Designing a minibinder for a Mut7-C RNAse domain-containing protein

The target is a Mut7-C RNAse domain-containing protein from Desulfarculaceae.

Target sequence: MAEVERILVDAMLGRLARWLRLLGLDATLLQRPPSQPPPDQLLLTRRVKLRGRRGVVFIEHDRLVDQLRQTVGLPGLNIRPEAFFTRCLECNQPVRAIGRDQAAAVVADHVLMTAERFTQCPRCGKVFWPGSHGQRALEFLRQAGAWPIHPNGRRGDANRSEIAEQGS

Starting binder sequence: QPPSASAESYDDIDPDEFMELAQEFARLMKKSGNPEEVKKFLEKLESKGYVESFLAMLALIIEAYKKKQ

Co-folded model of the target and the binder:
């Protein structure tokens, strides 16, 4: 029931941690995590010895997508669309807004042509540009129900019909 | 040698690349979803080995949107 303040991630799950940071979650990588986290935190690990302990989530899957699916389904996580893209994927620090002139020194020209908002990690200096564009893109895809065609016998029928009907 | 991506596209996509590809895909669909452009986008994903990763991550993130009421 209590909201989770921080996710402690065993270093073996580094790629998972980067995805959690994309979602705006505080995901701290630990080389030597505690055997049990504080009450308002979770520990994600694949170490069998820690399975079953309070606050410890044993990540059951090898594939990253399944690990993320398991994690985002956990109770107590505050996943909000407005928090997407607000945290440095590398340093786990909240990012801050910067001006286009500052971003131009770091990002490719095609990014400058398409992005309107830029953020930067105050620790490592990495520049990001998802701003509201990324959130709005995800919201549009959610509303449109636009999923890519599965390479099965139904592909031509279902997806062409859905795409053709999207016009109005 | 053609990539075996048509049978297996298991390369995990990084969040940075995911953001760029998701925005590109949304732009294509917003412009009426021209089948030829969508096909070219899917072929790009396939050449990078990202088809499964991109689709699965997109679906998960959009579903997470839905769960926040």
């Amino acid at each position: 029931m209590a909201e989770v303040e921080r996710i402690l991630v065993d270093a073996m799950l580094g790629r998972l941690a980067r995805w959690l940071r994309l979602l705006g979650l505080d995901a701290t990588l630990l080389q030597r995590p505690p055997s049990q986290p504080p009450p308002d935190q979770l520990l994600l690990t694949r170490r069998v010895k820690l399975r079953g302990r309070r606050g410890v989530v044993f990540i059951e899957h090898d594939r990253l997508v399944d690990q993320l699916r398991q994690t985002v389904g956990l109770p107590g996580l505050n996943i909000r669309p407005e928090a997407f893209f607000t945290r440095c994927l590398e340093c786990n620090q909240p990012v801050r807004a910067i001006g286009r002139d500052q971003a131009a020194a770091v990002v490719a020209d095609h990014v400058l042509m398409t992005a309107e908002r830029f953020t930067q990690c105050p620790r490592c200096g990495k520049v990001f540009w998802p701003g509201s564009h990324g959130q709005r893109a995800l919201e549009f895809l959610r509303q449109a129900g636009a999923w890519p065609i599965h390479p099965n016998g139904r592909r031509g029928d279902a997806n062409r019909s859905e795409i053709a009907e999207q016009g109005s | 040698q053609p990539p075996s991506a048509s049978a297996e596209s298991y390369d995990d996509i990084d969040p940075d690349e995911f953001m760029e590809l998701a925005q590109e895909f949304a732009r294509l669909m917003k412009k009426s979803g021209n089948p030829e452009e969508v096909k070219k986008f899917l072929e790009k994903l396939e050449s990078k080995g990202y088809v499964e990763s991109f689709l699965a991550m997109l679906a998960l993130i959009i579903e997470a949107y839905k769960k926040k009421q």

All structures and outcomes here are computed predictions, untested by experiment.

Problem: The first variant is Lys30His/Gly33Glu/Leu58Phe/Tyr65Lys. In the starting binder, Lys30 touches target Phe140, Gly33 has no steady partner, Leu58 meets target Leu141 and Trp147, and Tyr65 lies among target Pro81, Phe84, Glu139 and Arg142. Keep or toss, binding-wise?

Solution: Toss; predicted binding worsens sharply, and no reliable bound arrangement emerges. Losing the ring beside target Phe84 may hurt, though the swaps cannot be separated. The starting design remains the incumbent, the best so far and the base for new swaps.

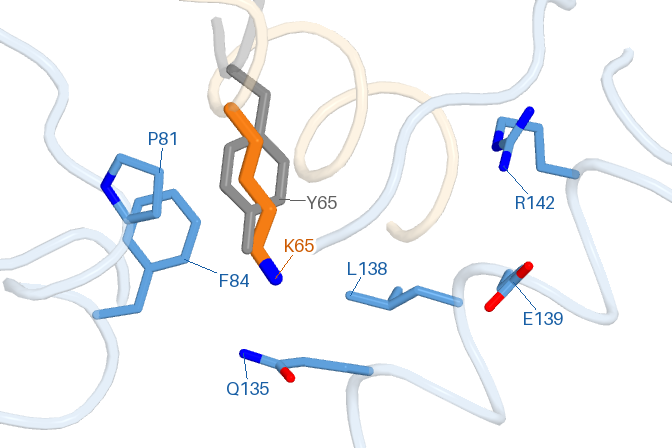
Tyr65Lys near target Pro81, Phe84 and Arg142, with the old side chain gray, the new one orange and target residues blue. Throughout, dashed lines are the polar contacts of just the one model drawn; the text follows the consensus of the predictions, so the two can differ.

Problem: Binder loop residues Asp12 and Ile13 touch target Leu64 and Trp19, respectively. In the binder's helices, Glu20 meets target Trp129, and Leu60 meets target Leu68 and Arg69. Is Asp12Glu/Ile13Val/Glu20Gln/Leu60Arg worse at binding than the incumbent?

Solution: Yes, it is predicted to be far worse, with no dependable docking. One suspect is the positive charge introduced beside target Arg69.

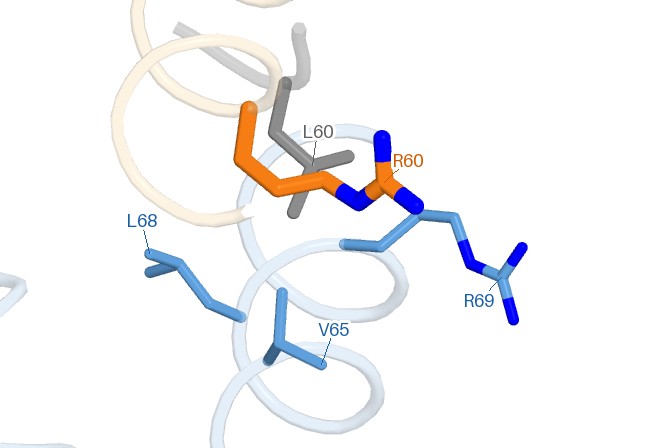
Leu60Arg beside target Val65, Leu68 and Arg69.

Problem: Binder Phe25, in helix 1, rests against target Leu141, while Met57, in helix 3, nestles among target Trp19, Leu64, Val65 and Leu68. Any binding benefit from Phe25Leu/Met57Ile?

Solution: None. It's a large predicted liability, leaving the binder's placement uncertain. Both replacements are hydrophobic, which suggests that reach and shape matter too.

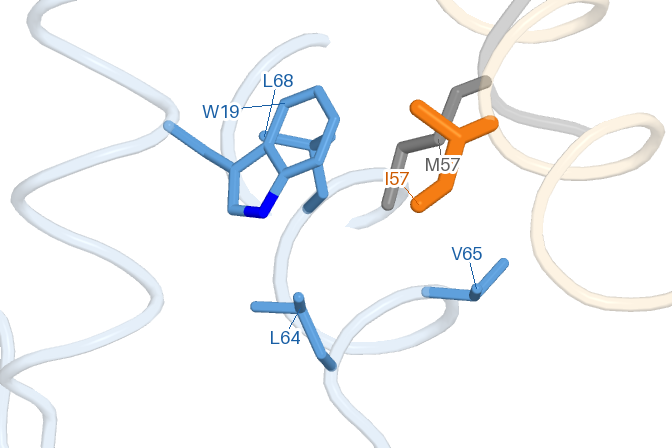
Met57Ile among target Trp19, Leu64, Val65 and Leu68.

Problem: Met19, in the binder's first helix, fits against target Leu22, Phe85 and Pro130. Would you expect Met19Tyr to loosen the binder's hold?

Solution: Yes, the modelled hold loosens greatly, and no convincing complex forms. A rigid ring with a polar tip probably cannot fit where flexible methionine does.

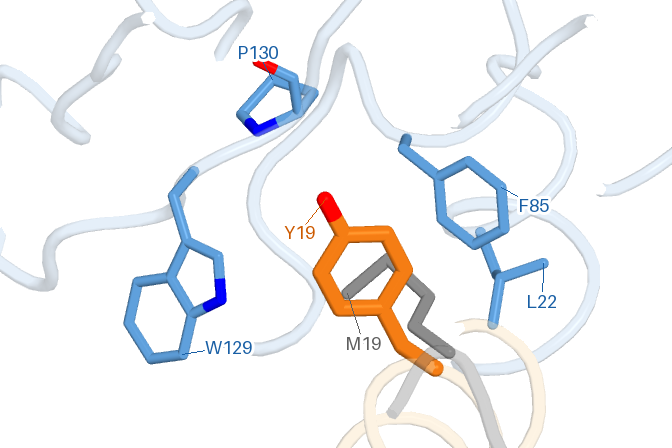
Met19Tyr near target Leu22, Phe85, Trp129 and Pro130.

Problem: Binder Phe18 and Ile61 both touch target Trp19, Ile61 and Tyr65 share target Phe84, and Lys30 leans on target Phe140. What happens to binding with Phe18Arg/Lys30Asn/Ile61Val/Tyr65Ala?

Solution: It likely drops steeply, and the binder finds no clear seat. Together, these swaps probably strip too much hydrophobic cover from the target's aromatic rings.

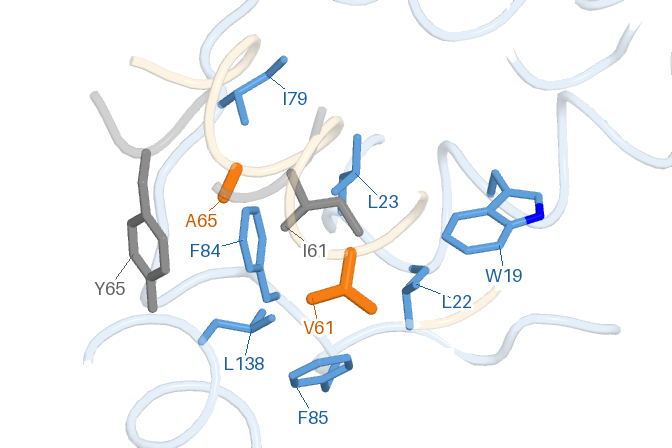
Ile61Val/Tyr65Ala, overlaid on the incumbent's pose, near target Trp19, Leu23, Phe84 and Leu138.

Problem: Binder Leu42, in helix 2, only grazes target Ile149, whereas Met57 sits in the patch around target Trp19 and Leu68. Tell me whether Leu42Arg/Met57Arg gains or loses affinity.

Solution: It loses much of its predicted affinity, with no trustworthy bound structure. Burying a charge at position 57 seems the likelier cause, though neither swap is tested alone.

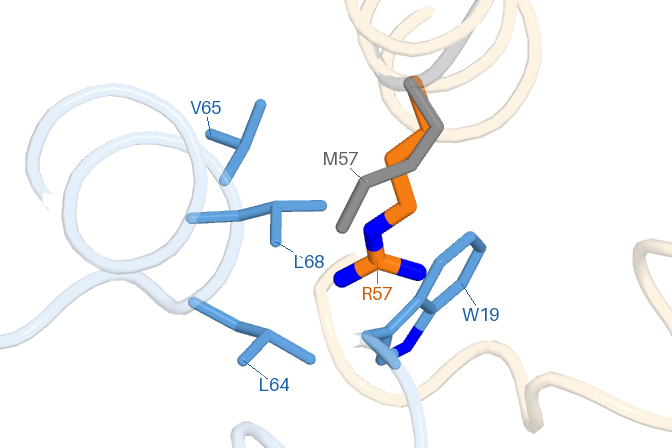
Met57Arg among target Trp19, Leu64, Val65 and Leu68.

Problem: Leu42Tyr changes only the binder leucine that skims target Ile149. Keep or toss?

Solution: Keep; predicted binding improves, and this variant becomes the incumbent. Tyr42 settles against target Pro148 and Pro151. Aromatic rings pair well with proline, and the larger side chain seems to bridge a gap that leucine leaves open.

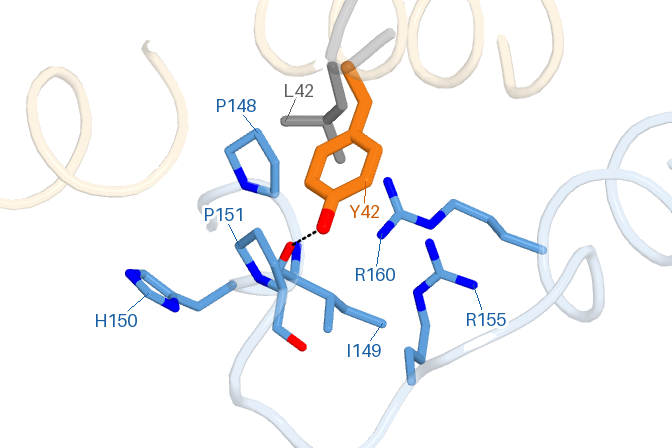
Leu42Tyr beside target Pro148, Ile149, His150 and Pro151.

Problem: Binder Tyr10, in a loop, lies against target Arg63 and hydrogen-bonds to it. Binder Ala26, in helix 1, touches target Ala137 and Leu141. Is Tyr10Asp/Ala26Tyr worse at binding than the incumbent?

Solution: Yes, it is computed to be worse. Asp10 finds no lasting partner, while Tyr26 meets target Arg136, Ala137 and Phe140. Binder Gln23 and Lys30 lose contacts, and Asp12 loses its salt bridge to target Arg15. The bulky ring may push helix 1 outward while the loop loses an anchor.

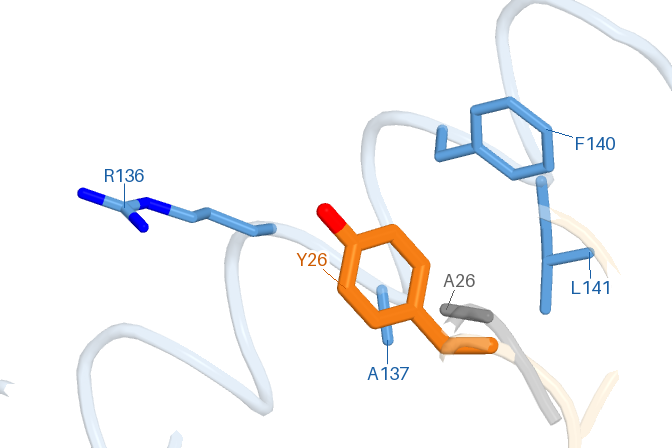
Ala26Tyr near target Arg136, Ala137, Phe140 and Leu141.

Problem: Binder Tyr42 rests on target Pro148 and Pro151, and Leu60 on target Leu68 and Arg69. Any binding benefit from Tyr42Trp/Leu60Tyr?

Solution: None. It's a severe predicted liability, and the binder cannot be placed reliably. Either enlarged side chain could be crowding the interface.

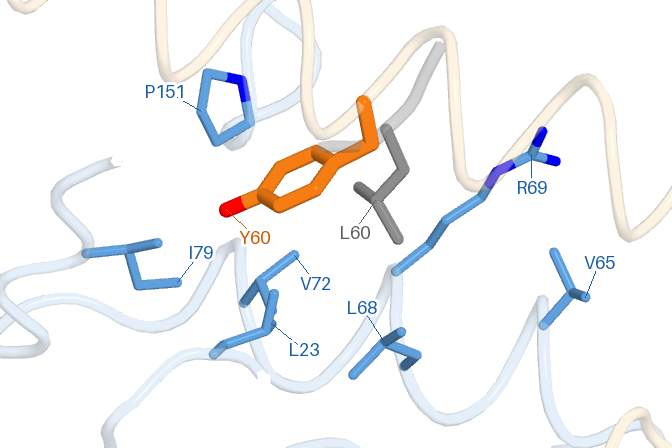
Leu60Tyr near target Val65, Leu68, Arg69 and Val72.

Problem: Would you expect Tyr42Trp alone, replacing the binder's ring against target Pro148 and Pro151, to loosen the hold?

Solution: No, the predicted hold is about the same, and the incumbent keeps Tyr42. Trp42 lies along target Pro148, Ile149 and His150 and hydrogen-bonds to the Pro148 backbone. Either ring apparently suits this loop, which points to Leu60Tyr as the previous variant's trouble.

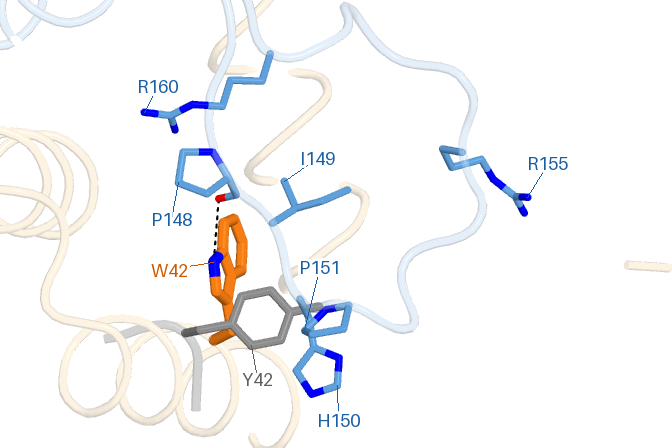
Tyr42Trp beside target Pro148, Ile149, His150 and Pro151.

Problem: Binder Val38, in helix 2, makes no consistent target contact, and Lys68, at the end of helix 3, now touches target Pro81. What happens to binding with Val38Ile/Lys68Ser?

Solution: It likely goes up, and both swaps join the incumbent. Ile38 reaches target Pro148, while Ser68 stays against target Pro81 and hydrogen-bonds to the backbone of target Ile79. Binder Met29 and Tyr42 also gain contacts with the target's Pro148 loop, although Ile13 loses its backbone hydrogen bond to target Trp19. A closer fit at either site could explain the gain.

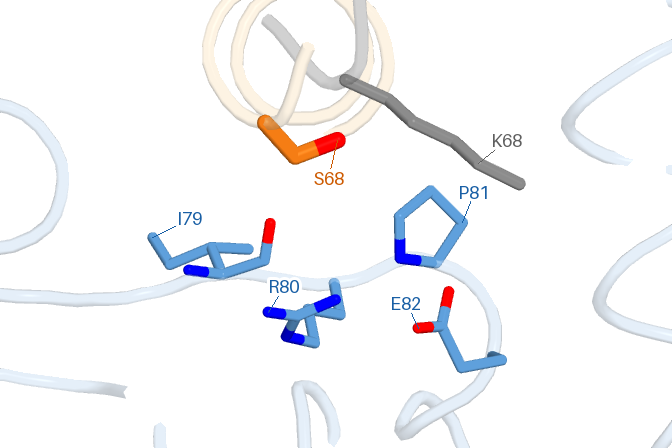
Lys68Ser near target Ile79, Arg80, Pro81 and Glu82.

Problem: Binder Glu20 lies against target Trp129, and Leu58 against target Leu141 and Trp147. Tell me whether Glu20Gly/Leu58Ala gains or loses affinity.

Solution: It loses predicted affinity heavily. Gly20 loses touch with the target, Ala58 only brushes target Leu141, and the binder shifts, shedding contacts along helix 1. Alanine probably leaves a cavity, and glycine may weaken that helix.

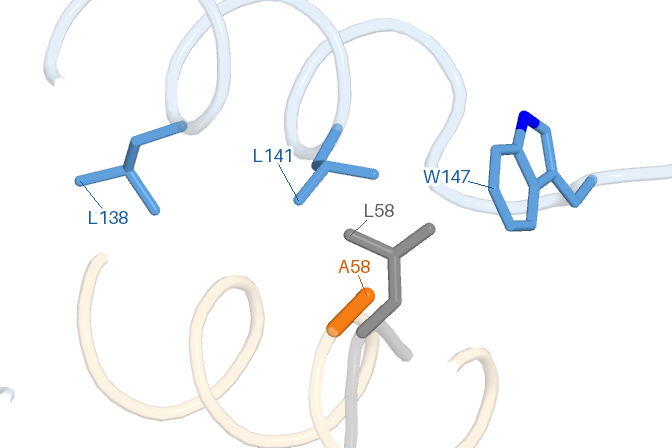
Leu58Ala near target Leu138, Leu141 and Trp147.

Problem: Binder Phe25 touches target Leu141 and Trp147. Binder Tyr65 sits among target Pro81, Phe84, Leu138 and Arg142, hydrogen-bonding to the backbone of target Gln135. Phe25Pro/Tyr65Leu: keep or toss?

Solution: Toss; modelled binding worsens greatly. Pro25 still meets target Leu141, and Leu65 still meets target Pro81 and Phe84, but the hydrogen bond disappears and the binder moves. Proline may distort helix 1, where binder Met19, Glu20 and Ala26 lose contacts.

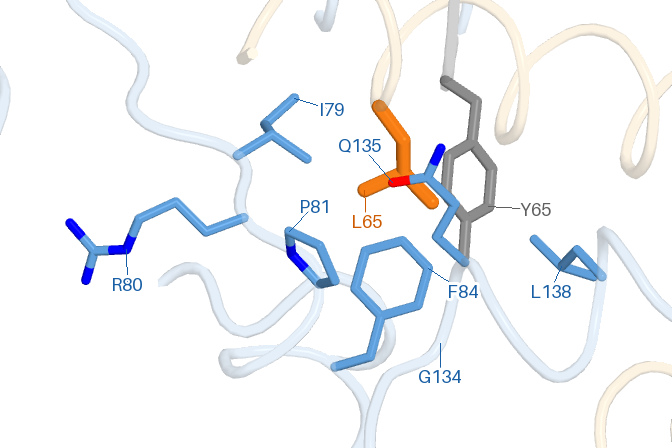
Tyr65Leu near target Arg80, Pro81, Phe84 and Gln135.

Problem: Binder Met19 sits by target Leu22 and Phe85, Lys30 by target Phe140, Met57 by target Trp19 and Leu68, and Ile62 by target Leu141, Arg142 and Trp147. Is Met19Arg/Lys30Leu/Met57Ala/Ile62Leu worse at binding than the incumbent?

Solution: Yes, far worse in the prediction, which yields no credible docking. Charging one methionine site and hollowing out the other could each disrupt the hydrophobic interface.

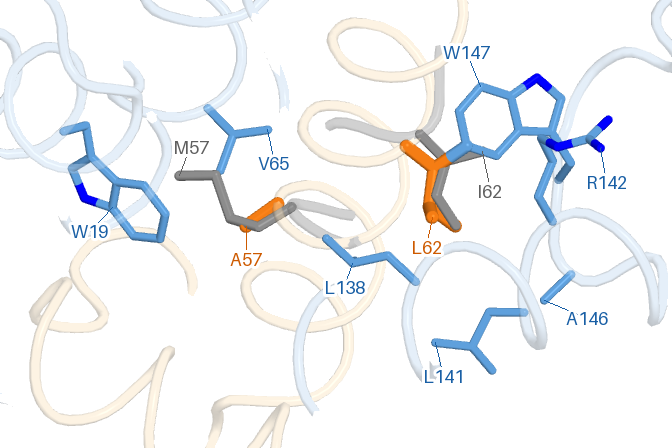
Met57Ala/Ile62Leu near target Trp19, Val65, Leu141, Arg142 and Trp147.

Problem: Binder Gln1, Pro3 and Asp11 lie in the opening loop without steady target partners, while Leu60 touches target Leu68, Arg69 and Val72. Any binding benefit from Gln1Asn/Pro3Ser/Asp11Glu/Leu60Ile?

Solution: Yes, a predicted benefit, and all four swaps enter the incumbent. Ile60 keeps leucine's partners and adds target Val65. Binder Lys67 gains a hydrogen bond to the backbone of target Val72, though contacts with target Trp129 and His150 fade. The new loop residues stay unengaged, so isoleucine's fit is the most plausible explanation, but no variant isolates it.

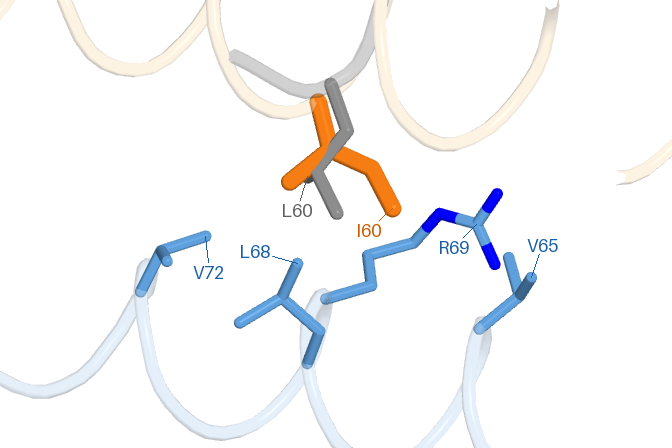
Leu60Ile beside target Val65, Leu68, Arg69 and Val72.

Problem: Binder Tyr10 leans on target Arg63, Ser53 and Leu55 graze target Val65 and Ile149 respectively, and Tyr65 occupies the patch around target Phe84. Would you expect Tyr10Lys/Ser53Ala/Leu55Ile/Tyr65Leu to loosen the hold?

Solution: Yes, the predicted hold loosens considerably. Ile55 reaches target Trp147 and Leu65 retains tyrosine's neighbors, but Lys10 and Ala53 make no stable contact, and binder Met19 and Gln23 lose some packing. Repulsion between Lys10 and target Arg63 may contribute, as may the missing ring at position 65.

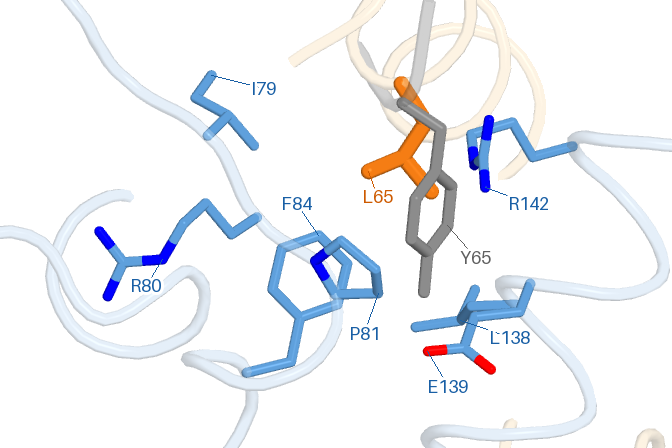
Tyr65Leu among target Ile79, Pro81, Phe84, Leu138 and Arg142.

Problem: Ser53, early in the binder's third helix, hardly reaches target Val65. What happens to binding with Ser53Gln?

Solution: It likely goes down. Gln53 does settle against target Val65, but binder Ile13 leaves target Trp19, Gln23 leaves target Pro130, and Asp16 loses its salt bridge to target Arg18. Making room for the longer side chain may cost more than the new contact earns.

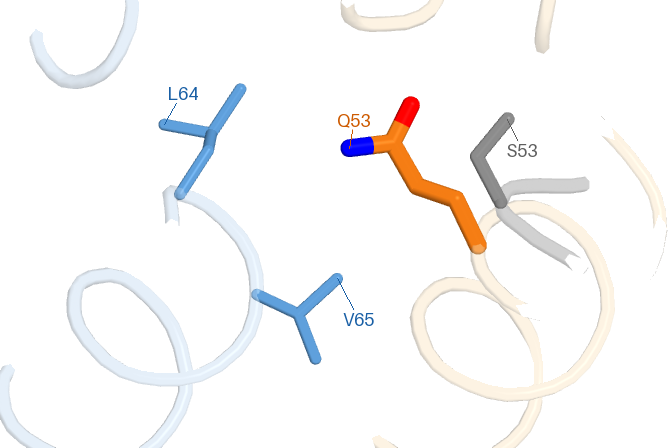
Ser53Gln beside target Leu64 and Val65.

Problem: Binder Pro15 and Phe18 both touch target Trp19, Met19 meets target Leu22, Phe85 and Pro130, and Glu52 forms a salt bridge with target Arg63. Tell me whether Pro15Phe/Phe18His/Met19Ala/Glu52Tyr gains or loses affinity.

Solution: It loses a great deal of predicted affinity, and no well-defined complex remains. Disturbed hydrophobic packing and the missing salt bridge may both play a part.

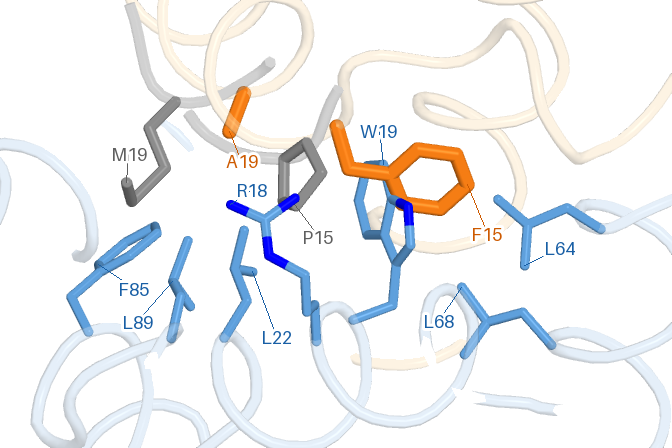
Pro15Phe/Met19Ala, overlaid on the incumbent's pose, near target Arg18, Trp19, Leu22, Phe85 and Leu89.

The best design overall carries Gln1Asn/Pro3Ser/Asp11Glu/Val38Ile/Leu42Tyr/Leu60Ile/Lys68Ser. It is predicted to bind far better than the start, with a confidently modelled interface.

Its sequence: NPSSASAESYEDIDPDEFMELAQEFARLMKKSGNPEEIKKFYEKLESKGYVESFLAMLAIIIEAYKKSQ

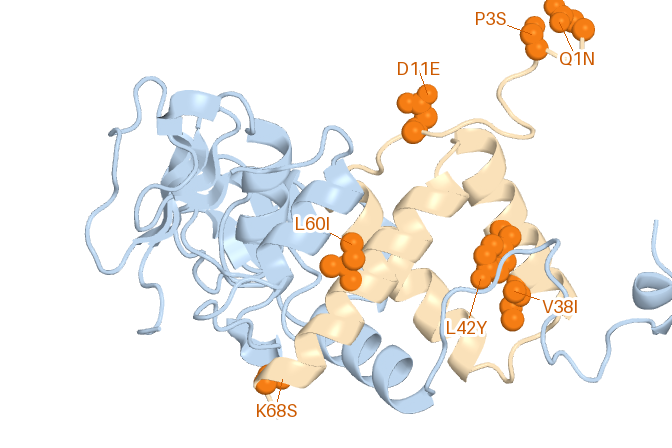
The whole final complex, with the target pale blue, the binder pale orange and side chains that differ from the start as orange spheres.

For this target, the predictions favor a closely fitted hydrophobic face on binder helices 1 and 3. Binder Pro15, Phe18, Met57 and Ile61 gather around target Trp19, while Phe25, Ala26, Leu58 and Ile62 cover target Leu141. Flexible Met19 suits the site by target Leu22 and Phe85, and Tyr65 the one by target Pro81 and Phe84. Among these, only position 19 is tested alone, so the other preferences are more tentative.

Around that core, the predictions favor tyrosine or tryptophan at binder position 42, against the target's Pro148 loop. With less certainty, they favor isoleucine at 38 and 60 and serine at 68. Serine also fares better than glutamine at 53. The best design keeps acidic Asp12, Asp14, Asp16 and Glu52 opposite the target's basic Arg15, Arg18, Lys126 and Arg63, along with Tyr10 against that last arginine.

The predictions discourage tyrosine at binder positions 19 and 60, and disfavor variants that put charge into the hydrophobic face, shrink its large side chains, or place glycine or proline within helix 1. A new contact appears worthwhile only when the rest of the interface stays largely seated.